Variants of an antibody Fv against free methionine-R-sulfoxide reductase

The starting design is an antibody Fv that sits on a surface of free methionine-R-sulfoxide reductase made up largely of loops. CDR-H2 supplies much of the interface, joined by CDR-H3 and CDR-L3. All structures and binding effects described here are computed, and none is measured.

Target sequence: MPNFKLINTQLAALLENETNLIANLANASALLNDSVDQLNWTGFYLYDPKENELVLGPFQGHPACMHIAMNKGVCGQSAAQRQALAVDDVTKFPGYISCDAAARSELVIPLIKDQQLLGVLDLDAPVEKRFDAKLQAGIQSFVDELIKHLD

Starting design: VH: QVQLQQSGPRLVRPSQTLSLTCAISGDSITGSRVMWSWIRQSPSRGLEWLGRTFYSKYWVNDYAVSVKSRITVNPDTSRNQFTLQLNSVTPEDTALYYCARILIIIGAEVSTVLDYWGQGTLVTVSS VL: QSALTQPASVSGSPGQSITISCTGTSSDIRSGDFFNWYQQHPDKAPKVLLYEVSKRPSGVSSRFSGSKSGNTASLTISGLQAEDQADYHCSSVLNPIEIVFGGGTKLTVL

Folding the sequences together gives this model.
């Protein structure tokens, strides 16, 4: 189990005095990817209110889908529901969009600040059932720390 | 130009292991937009995708449900090749076996295509 | 697997247009999924004819075109030529991992 107290302290320090959204998301994705093993994709999709869709943001991993419609796939459903979604087995998730061929389980957590959807954090793992309740809670705490630094 | 060259025995006895090799030239087995697969073809079942291996930070293997309990697809990075092993074969495994590259195409959505195929190896399973 | 259904055979005369259908019968093959077409001459490996429903690789004649309506993909060959006599296979993706093929269509050029 990763030490999220330490990871969140590292995140806070890393993002301190930086206001550039892309820089902060790039470093957040890198830190999380370095700190949690068995992830094959770690990154963000940003909400575009003009098109009402998610657009690929900073990430670690192979190239992925650039646009995800609201309510489509795990990311689109998490964004539309404003709820974290954990998928234990991608082959059993209705409406799954395969943006990363190596993904076998997935966790998506919406980034919400001041009741506004900024986007989602998306994590893919190459094994089933990677994201148990304890790991989900830890990653949620990472998102809670991250949001403090986003505008 | 990508080329896939197959090798391996053409006759296998029932209950033995079918083993084939696919050598890759003009591409790398660890390529970031490719996967490496085996397909077979028989008159009764047509084309059947069997499984694949590919590298994405980790090696990943996927297998068709119909053969999942008997199949292994292994990469060999030092020789830039991959193998098929199918255990406990029966005469129903007699088929023309192909290796093929899966190209991953990234646009608004992600899709795949089997864009390069080996020549095929007819494998007969009989006593 | 009966996830993709194709007619067993189709025939046409030189110069005619023909269409081969491929219908998804599983809920995992939806309107959002892509269909590919492969051409296979006797004793040869299949080769890509169309990908992403309608896209042609370099070297494939514009006589080959593709379309999709709902969960049915169509391959159309215009200006039929003797060399078009071959087997034609559609494929798609089932449960985002498994590649599936139709049963194949034998095209005879009369």
């Amino acid at each position: 189990m990763p030490n999220f107290k330490l990871i969140n302290t590292q995140l806070a320090a890393l993002l301190e005095n930086e206001t550039n959204l892309i820089a902060n998301l790039a470093n957040a994705s890198a830190l999380l990817n370095d700190s949690v093993d068995q992830l094959n994709w770690t990154g963000f999709y940003l909400y575009d209110p003009k098109e009402n869709e998610l657009v690929l943001g900073p990430f670690q991993g192979h190239p992925a889908c650039m646009h995800i419609a609201m309510n489509k796939g795990v990311c689109g459903q998490s964004a539309a529901q404003r709820q974290a979604l954990a998928v234990d087995d991608v082959t059993k998730f209705p409406g799954y969009i395969s943006c990363d061929a190596a993904a076998r389980s997935e966790l998506v957590i919406p980034l919400i600040k001041d009741q506004q959807l900024l986007g989602v954090l998306d994590l893919d793992a190459p094994v089933e059932k990677r994201f148990d309740a304890k790991l989900q809670a830890g990653i949620q705490s990472f998102v809670d720390e991250l949001i403090k630094h986003l505008d | 130009q990508v080329q896939l060259q197959q090798s391996g025995p053409r006759l296998v006895r029932p209950s033995q292991t079918l083993s084939l090799t696919c050598a890759i030239s003009g591409d790398s087995i660890t390529g970031s937009r490719v996967m490496w697969s085996w397909i077979r073809q028989s008159p009764s079942r047509g084309l059947e995708w069997l499984g694949r291996t590919f590298y994405s930070k980790y090696w990943v293997n996927d297998y068709a449900v119909s053969v999942k309990s008997r199949i292994t697809v292994n990469p060999d990075t030092s020789r830039n090749q991959f193998t098929l092993q199918l255990n406990s074969v029966t005469p129903e495994d007699t088929a023309l076996y192909y290796c093929a590259r899966i190209l991953i195409i990234i646009g608004a959505e992600v899709s795949t295509v089997l864009d390069y195929w080996g020549q095929g190896t007819l494998v007969t399973v009989s006593s | 697997q009966s996830a993709l259904t194709q007619p067993a055979s189709v025939s046409g005369s030189p110069g005619q247009s023909i269409t081969i259908s491929c219908t998804g019968t599983s809920s995992d093959i939806r309107s959002g999924d892509f269909f590919n077409w492969y051409q296979q001459h006797p004793d040869k490996a299949p080769k890509v004819l169309l990908y992403e429903v309608s896209k042609r690789p370099s070297g494939v004649s514009s006589r080959f075109s593709g379309s999709k309506s709902g969960n049915t993909a169509s391959l159309t060959i215009s200006g039929l030529q003797a060399e078009d006599q071959a087997d034609y296979h559609c494929s798609s993706v089932l449960n985002p991992i498994e590649i599936v093929f139709g049963g194949g269509t034998k095209l005879t050029v009369l």

Binder residues carry the prefix VH or VL, and all others belong to the target. Numbering runs sequentially along each chain and follows no antibody scheme. At the outset, VH M35, VH F54 and VH V60 gather around the target's A101 and A102, while VH D62 forms a salt bridge with R104. From CDR-H3, VH I106 rests on P63 and VH V110 on C65 and C99.

VL R30S likely makes the binder neither tighter nor looser than the starting design. This CDR-L1 arginine only grazes G95, and serine has no lasting contact with the target. The long charged side chain appears to contribute little at this edge, and the edit is not kept.

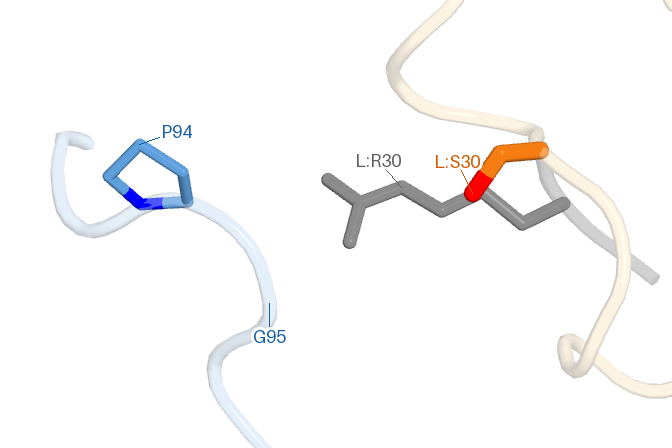
VL R30S near target P94 and G95, with the old side chain in gray, the new one in orange and target residues in blue. Only one of the repeated predictions is pictured each time, with dashes for its possible hydrogen bonds; only those that persist from model to model count as bonds in the text.

If VL I97V is tested, it should come out behind the starting design. The isoleucine, in CDR-L3, lies against T91 and R104. Valine keeps the branched, nonpolar character but is a carbon shorter, so it may not reach them as well. This remains an inference, as the variant cannot be placed confidently on the target.

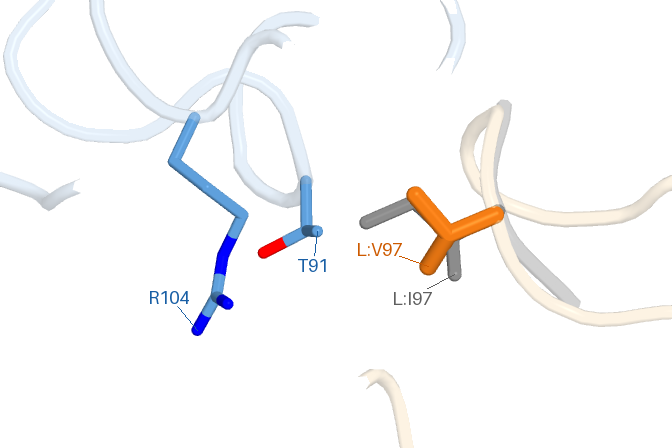
VL I97V beside target T91 and R104.

The predicted effect of VH F54D is to reduce binding. In CDR-H2, the phenylalanine ring covers A101 and A102, whose small methyl groups suit a flat nonpolar partner. The aspartate variant has no reliable pose. It probably gives up that packing while placing a charge where shedding water is costly.

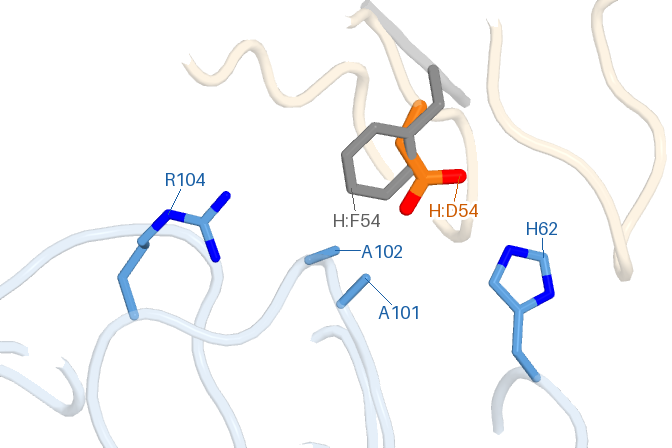
VH F54D with target H62, A101, A102 and R104.

VL I97W is expected to give a looser binder than the starting design. Tryptophan brings a broad, rigid ring to the place where isoleucine meets T91 and R104, and the resulting complex is too uncertain to read. Since both a smaller and a larger hydrophobic residue fall behind, shape may matter more here than nonpolar bulk.

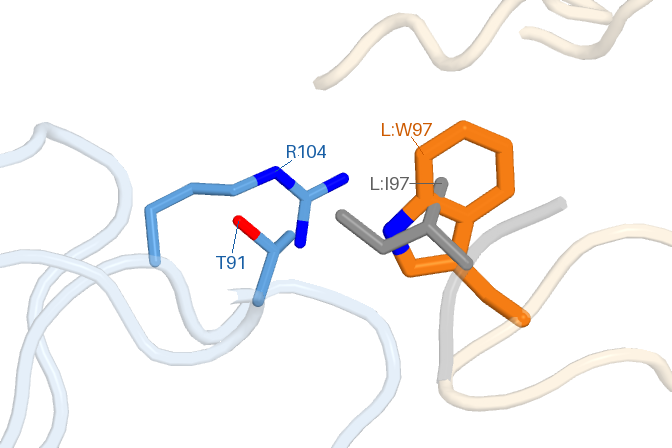
VL I97W beside target T91 and R104.

A variant combining VH R33Y and VH R52W should, if tested, trail the starting design. VH R33, in CDR-H1, just brushes P63, while VH R52, in CDR-H2, lies near the like-charged R104. Removing that repulsion could help in principle, but with the aromatic pair no dependable binding mode emerges. The loss cannot be assigned to either edit alone.

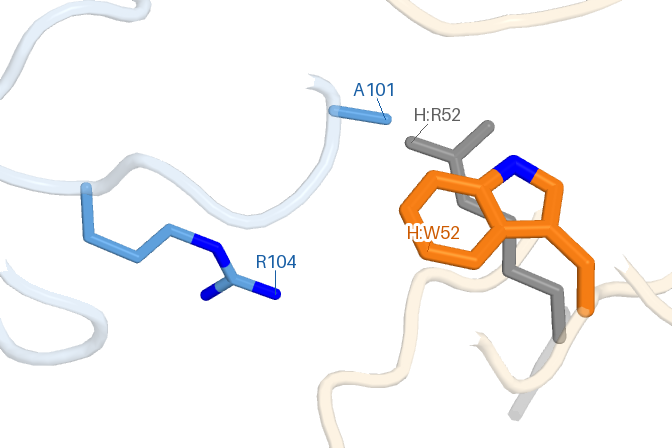
VH R52W with target A101 and R104.

Together, VH S56Y and VH V60Y act to lower the computed binding. In the original CDR-H2, the serine hydrogen bonds to H62 and the valine sits against A102. Tyrosines could crowd these close-fitting positions, although the variant's placement is uncertain and their separate effects are unknown.

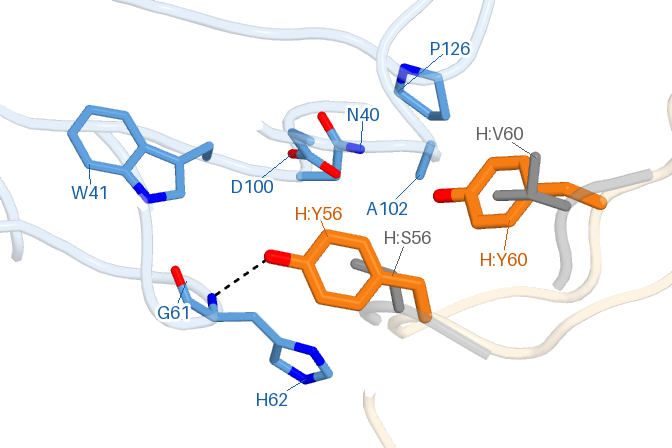
VH S56Y and VH V60Y among target residues including N40, H62, D100 and A102.

VL N95S likely loosens the binder relative to the starting design. The asparagine, in CDR-L3, makes only glancing contact with T91, yet the serine variant does not settle convincingly on the target. So faint a contact does not explain the result.

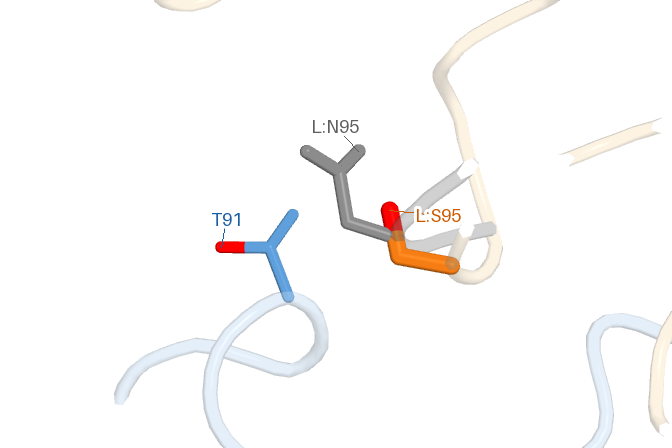
VL N95S near target T91.

Tested as a pair, VH S32N and VH R52P should fall behind the starting design, which remains the best design so far. The CDR-H1 serine lightly touches H62, and the arginine is again the one near R104. No trustworthy structure shows what replaces these contacts. Proline may distort CDR-H2 by restricting its backbone, or asparagine may fit poorly beside H62.

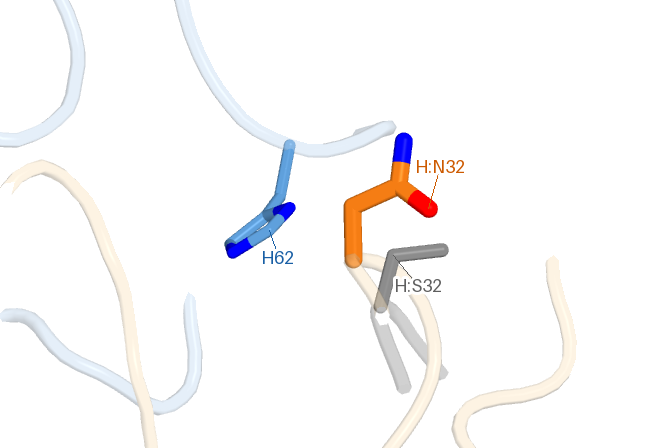
VH S32N beside target H62.

What VH I106V and VL I97R do together, in the prediction, is boost binding. In CDR-H3, valine preserves the isoleucine's contact with P63. In CDR-L3, arginine still lies against T91 and R104 and adds a salt bridge to D89, despite bringing its charge close to R104. Its flexible stem may provide packing that valine and tryptophan cannot, though neither edit is assessed alone. Elsewhere, VH S32 settles against H62, the VH Y55 backbone hydrogen bonds to that histidine, and VH S56 moves its hydrogen bond from H62 to N40. Both edits are carried forward.

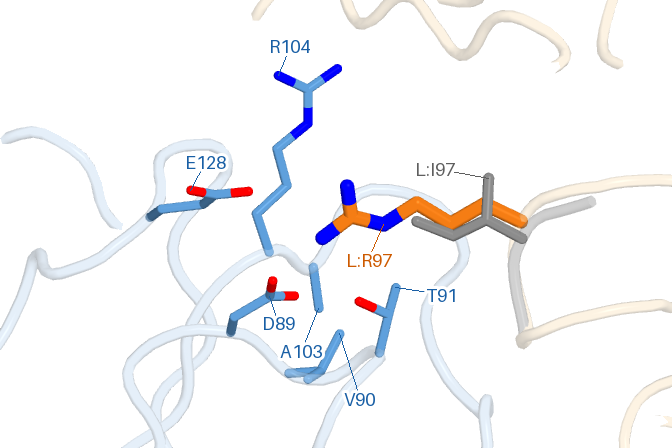
VL I97R among target residues including D89, T91 and R104.

VH S32Y likely makes the binder far looser than the best design so far. The serine now fits directly against H62, whereas the tyrosine variant has no well-defined position on the target. A plausible reading is that the space beside the histidine cannot hold an aromatic ring. Serine stays.

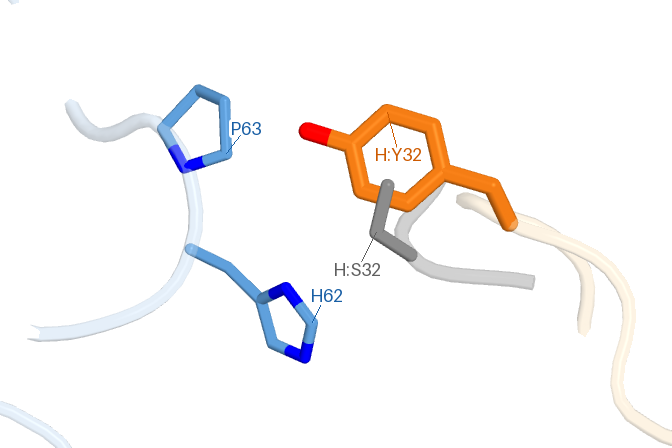
VH S32Y with target H62 and P63.

If VH R33L is tested, it should come out far ahead of the best design so far. In that design the arginine has no persistent target contact, while leucine rests on P63. The nonpolar proline ring is a natural partner for an aliphatic side chain, which probably accounts for the gain, even though VL P96 loses its contact with the target's Y96. The edit is carried forward.

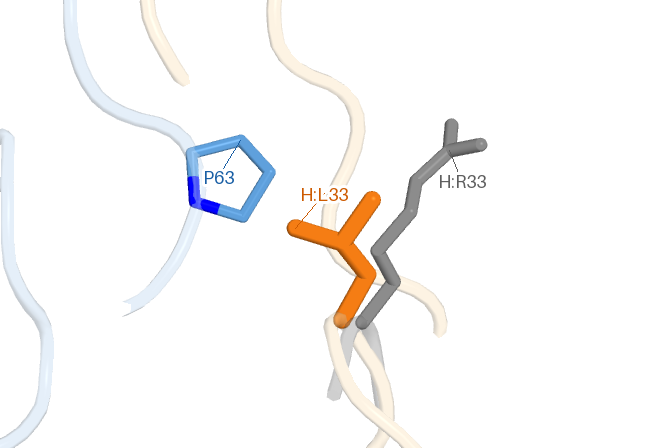
VH R33L beside target P63.

The effect of VH S32N, now made alone, is to reduce predicted binding sharply. Where serine sits closely on H62, asparagine only skims it. The VH Y55 backbone bond to H62 disappears, as do the contacts of VH S56 and VH K57 with N40. VH S56 returns to H62, and VL R30 and VL P96 engage the target's Y96, apparently without compensating. Even a modest enlargement here seems to shift the neighbouring CDR-H2, and serine is again retained.

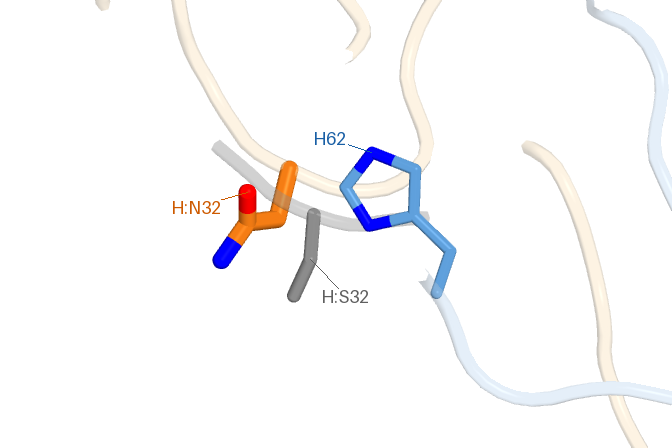
VH S32N with target H62.

VH I102E likely yields a tighter binder than the best design so far. Neither isoleucine nor glutamate holds a stable target contact at this CDR-H3 position, and VL R97 loses its packing against T91, so the contacts do not explain the gain. An indirect effect on loop shape or overall charge is possible. The edit is kept.

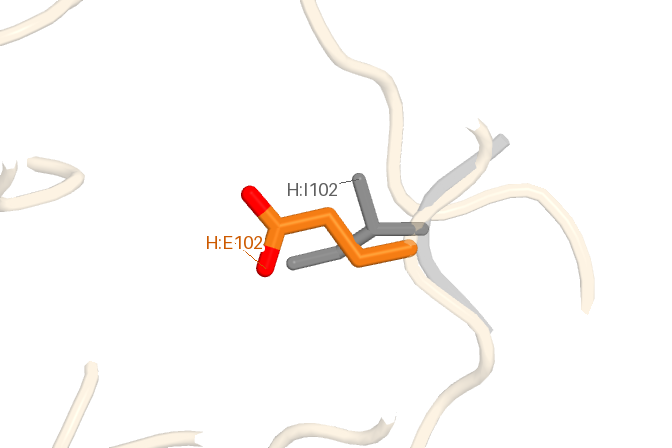
VH I102E, with no target residue close enough to be drawn.

In a test, VH S56N with VL R97K should finish behind the best design so far. Asparagine trades the serine's hydrogen bond to N40 for one to D100 and lies against N40, H62 and A102. Lysine loses the arginine's packing on R104 but keeps a like charge nearby. The hydrogen bonds from the VH Y55 backbone to H62 and from VH K57 to the backbone of N33 also go. These losses may outweigh the new contacts, but the edits cannot be judged separately, and neither is kept.

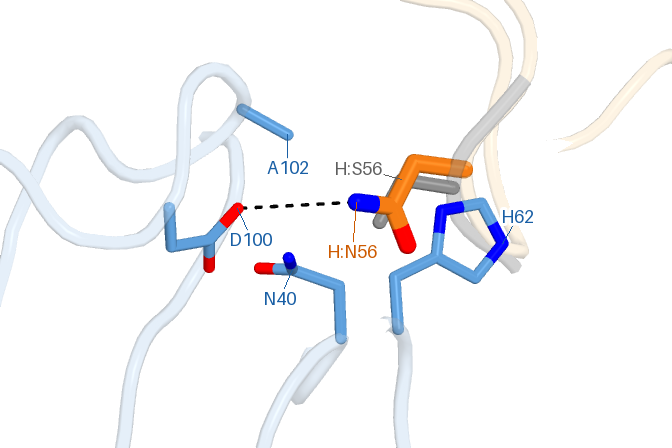
VH S56N with target N40, H62, D100 and A102.

The best design overall carries VH R33L, VH I102E, VH I106V and VL I97R. It is predicted to bind far better than the starting design, and its interface is modelled with confidence.

Final design: VH: QVQLQQSGPRLVRPSQTLSLTCAISGDSITGSLVMWSWIRQSPSRGLEWLGRTFYSKYWVNDYAVSVKSRITVNPDTSRNQFTLQLNSVTPEDTALYYCARELIIVGAEVSTVLDYWGQGTLVTVSS VL: QSALTQPASVSGSPGQSITISCTGTSSDIRSGDFFNWYQQHPDKAPKVLLYEVSKRPSGVSSRFSGSKSGNTASLTISGLQAEDQADYHCSSVLNPREIVFGGGTKLTVL

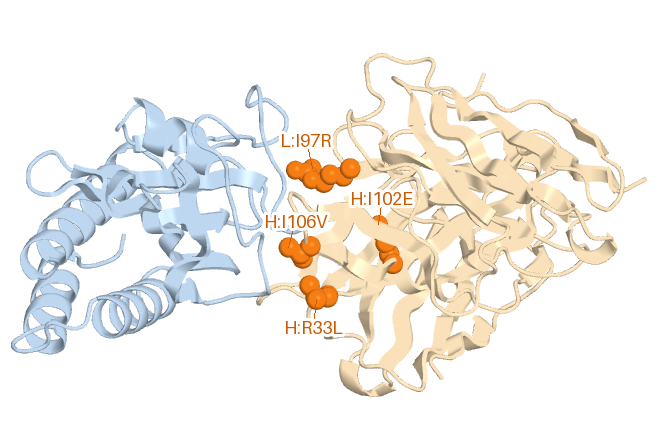
The final complex, with the target in pale blue, the binder in pale orange and side chains that differ from the start as orange spheres.

Against this target, the predictions favor a close fit around H62 and P63, with a small serine at VH 32 and a nonpolar leucine at VH 33. CDR-H2 carries much of the remaining interface. It offers an aromatic ring at VH 54 over A101 and A102, and hydrogen bonds from the VH Y55 backbone to H62, VH S56 to N40, VH K57 to N33 and L39, and VH Y58 to D37 and Q38. In the final CDR-H3, VH V106 lies against A64 and C65 and VH V110 against S98 and C99, while glutamate is favored at VH 102 without a direct partner. R104 is met by the acidic VH D62 and by arginine at VL 97, although that arginine's gain is shared with VH I106V and its bridge to D89 does not persist in the final model.

The predictions most strongly disfavor enlarging VH S32. They also argue against aspartate at VH 54, serine at VL 95, and valine or tryptophan at VL 97. Paired aromatic edits at VH 33 and 52, or at VH 56 and 60, are likewise best avoided, with less certainty about which position is responsible.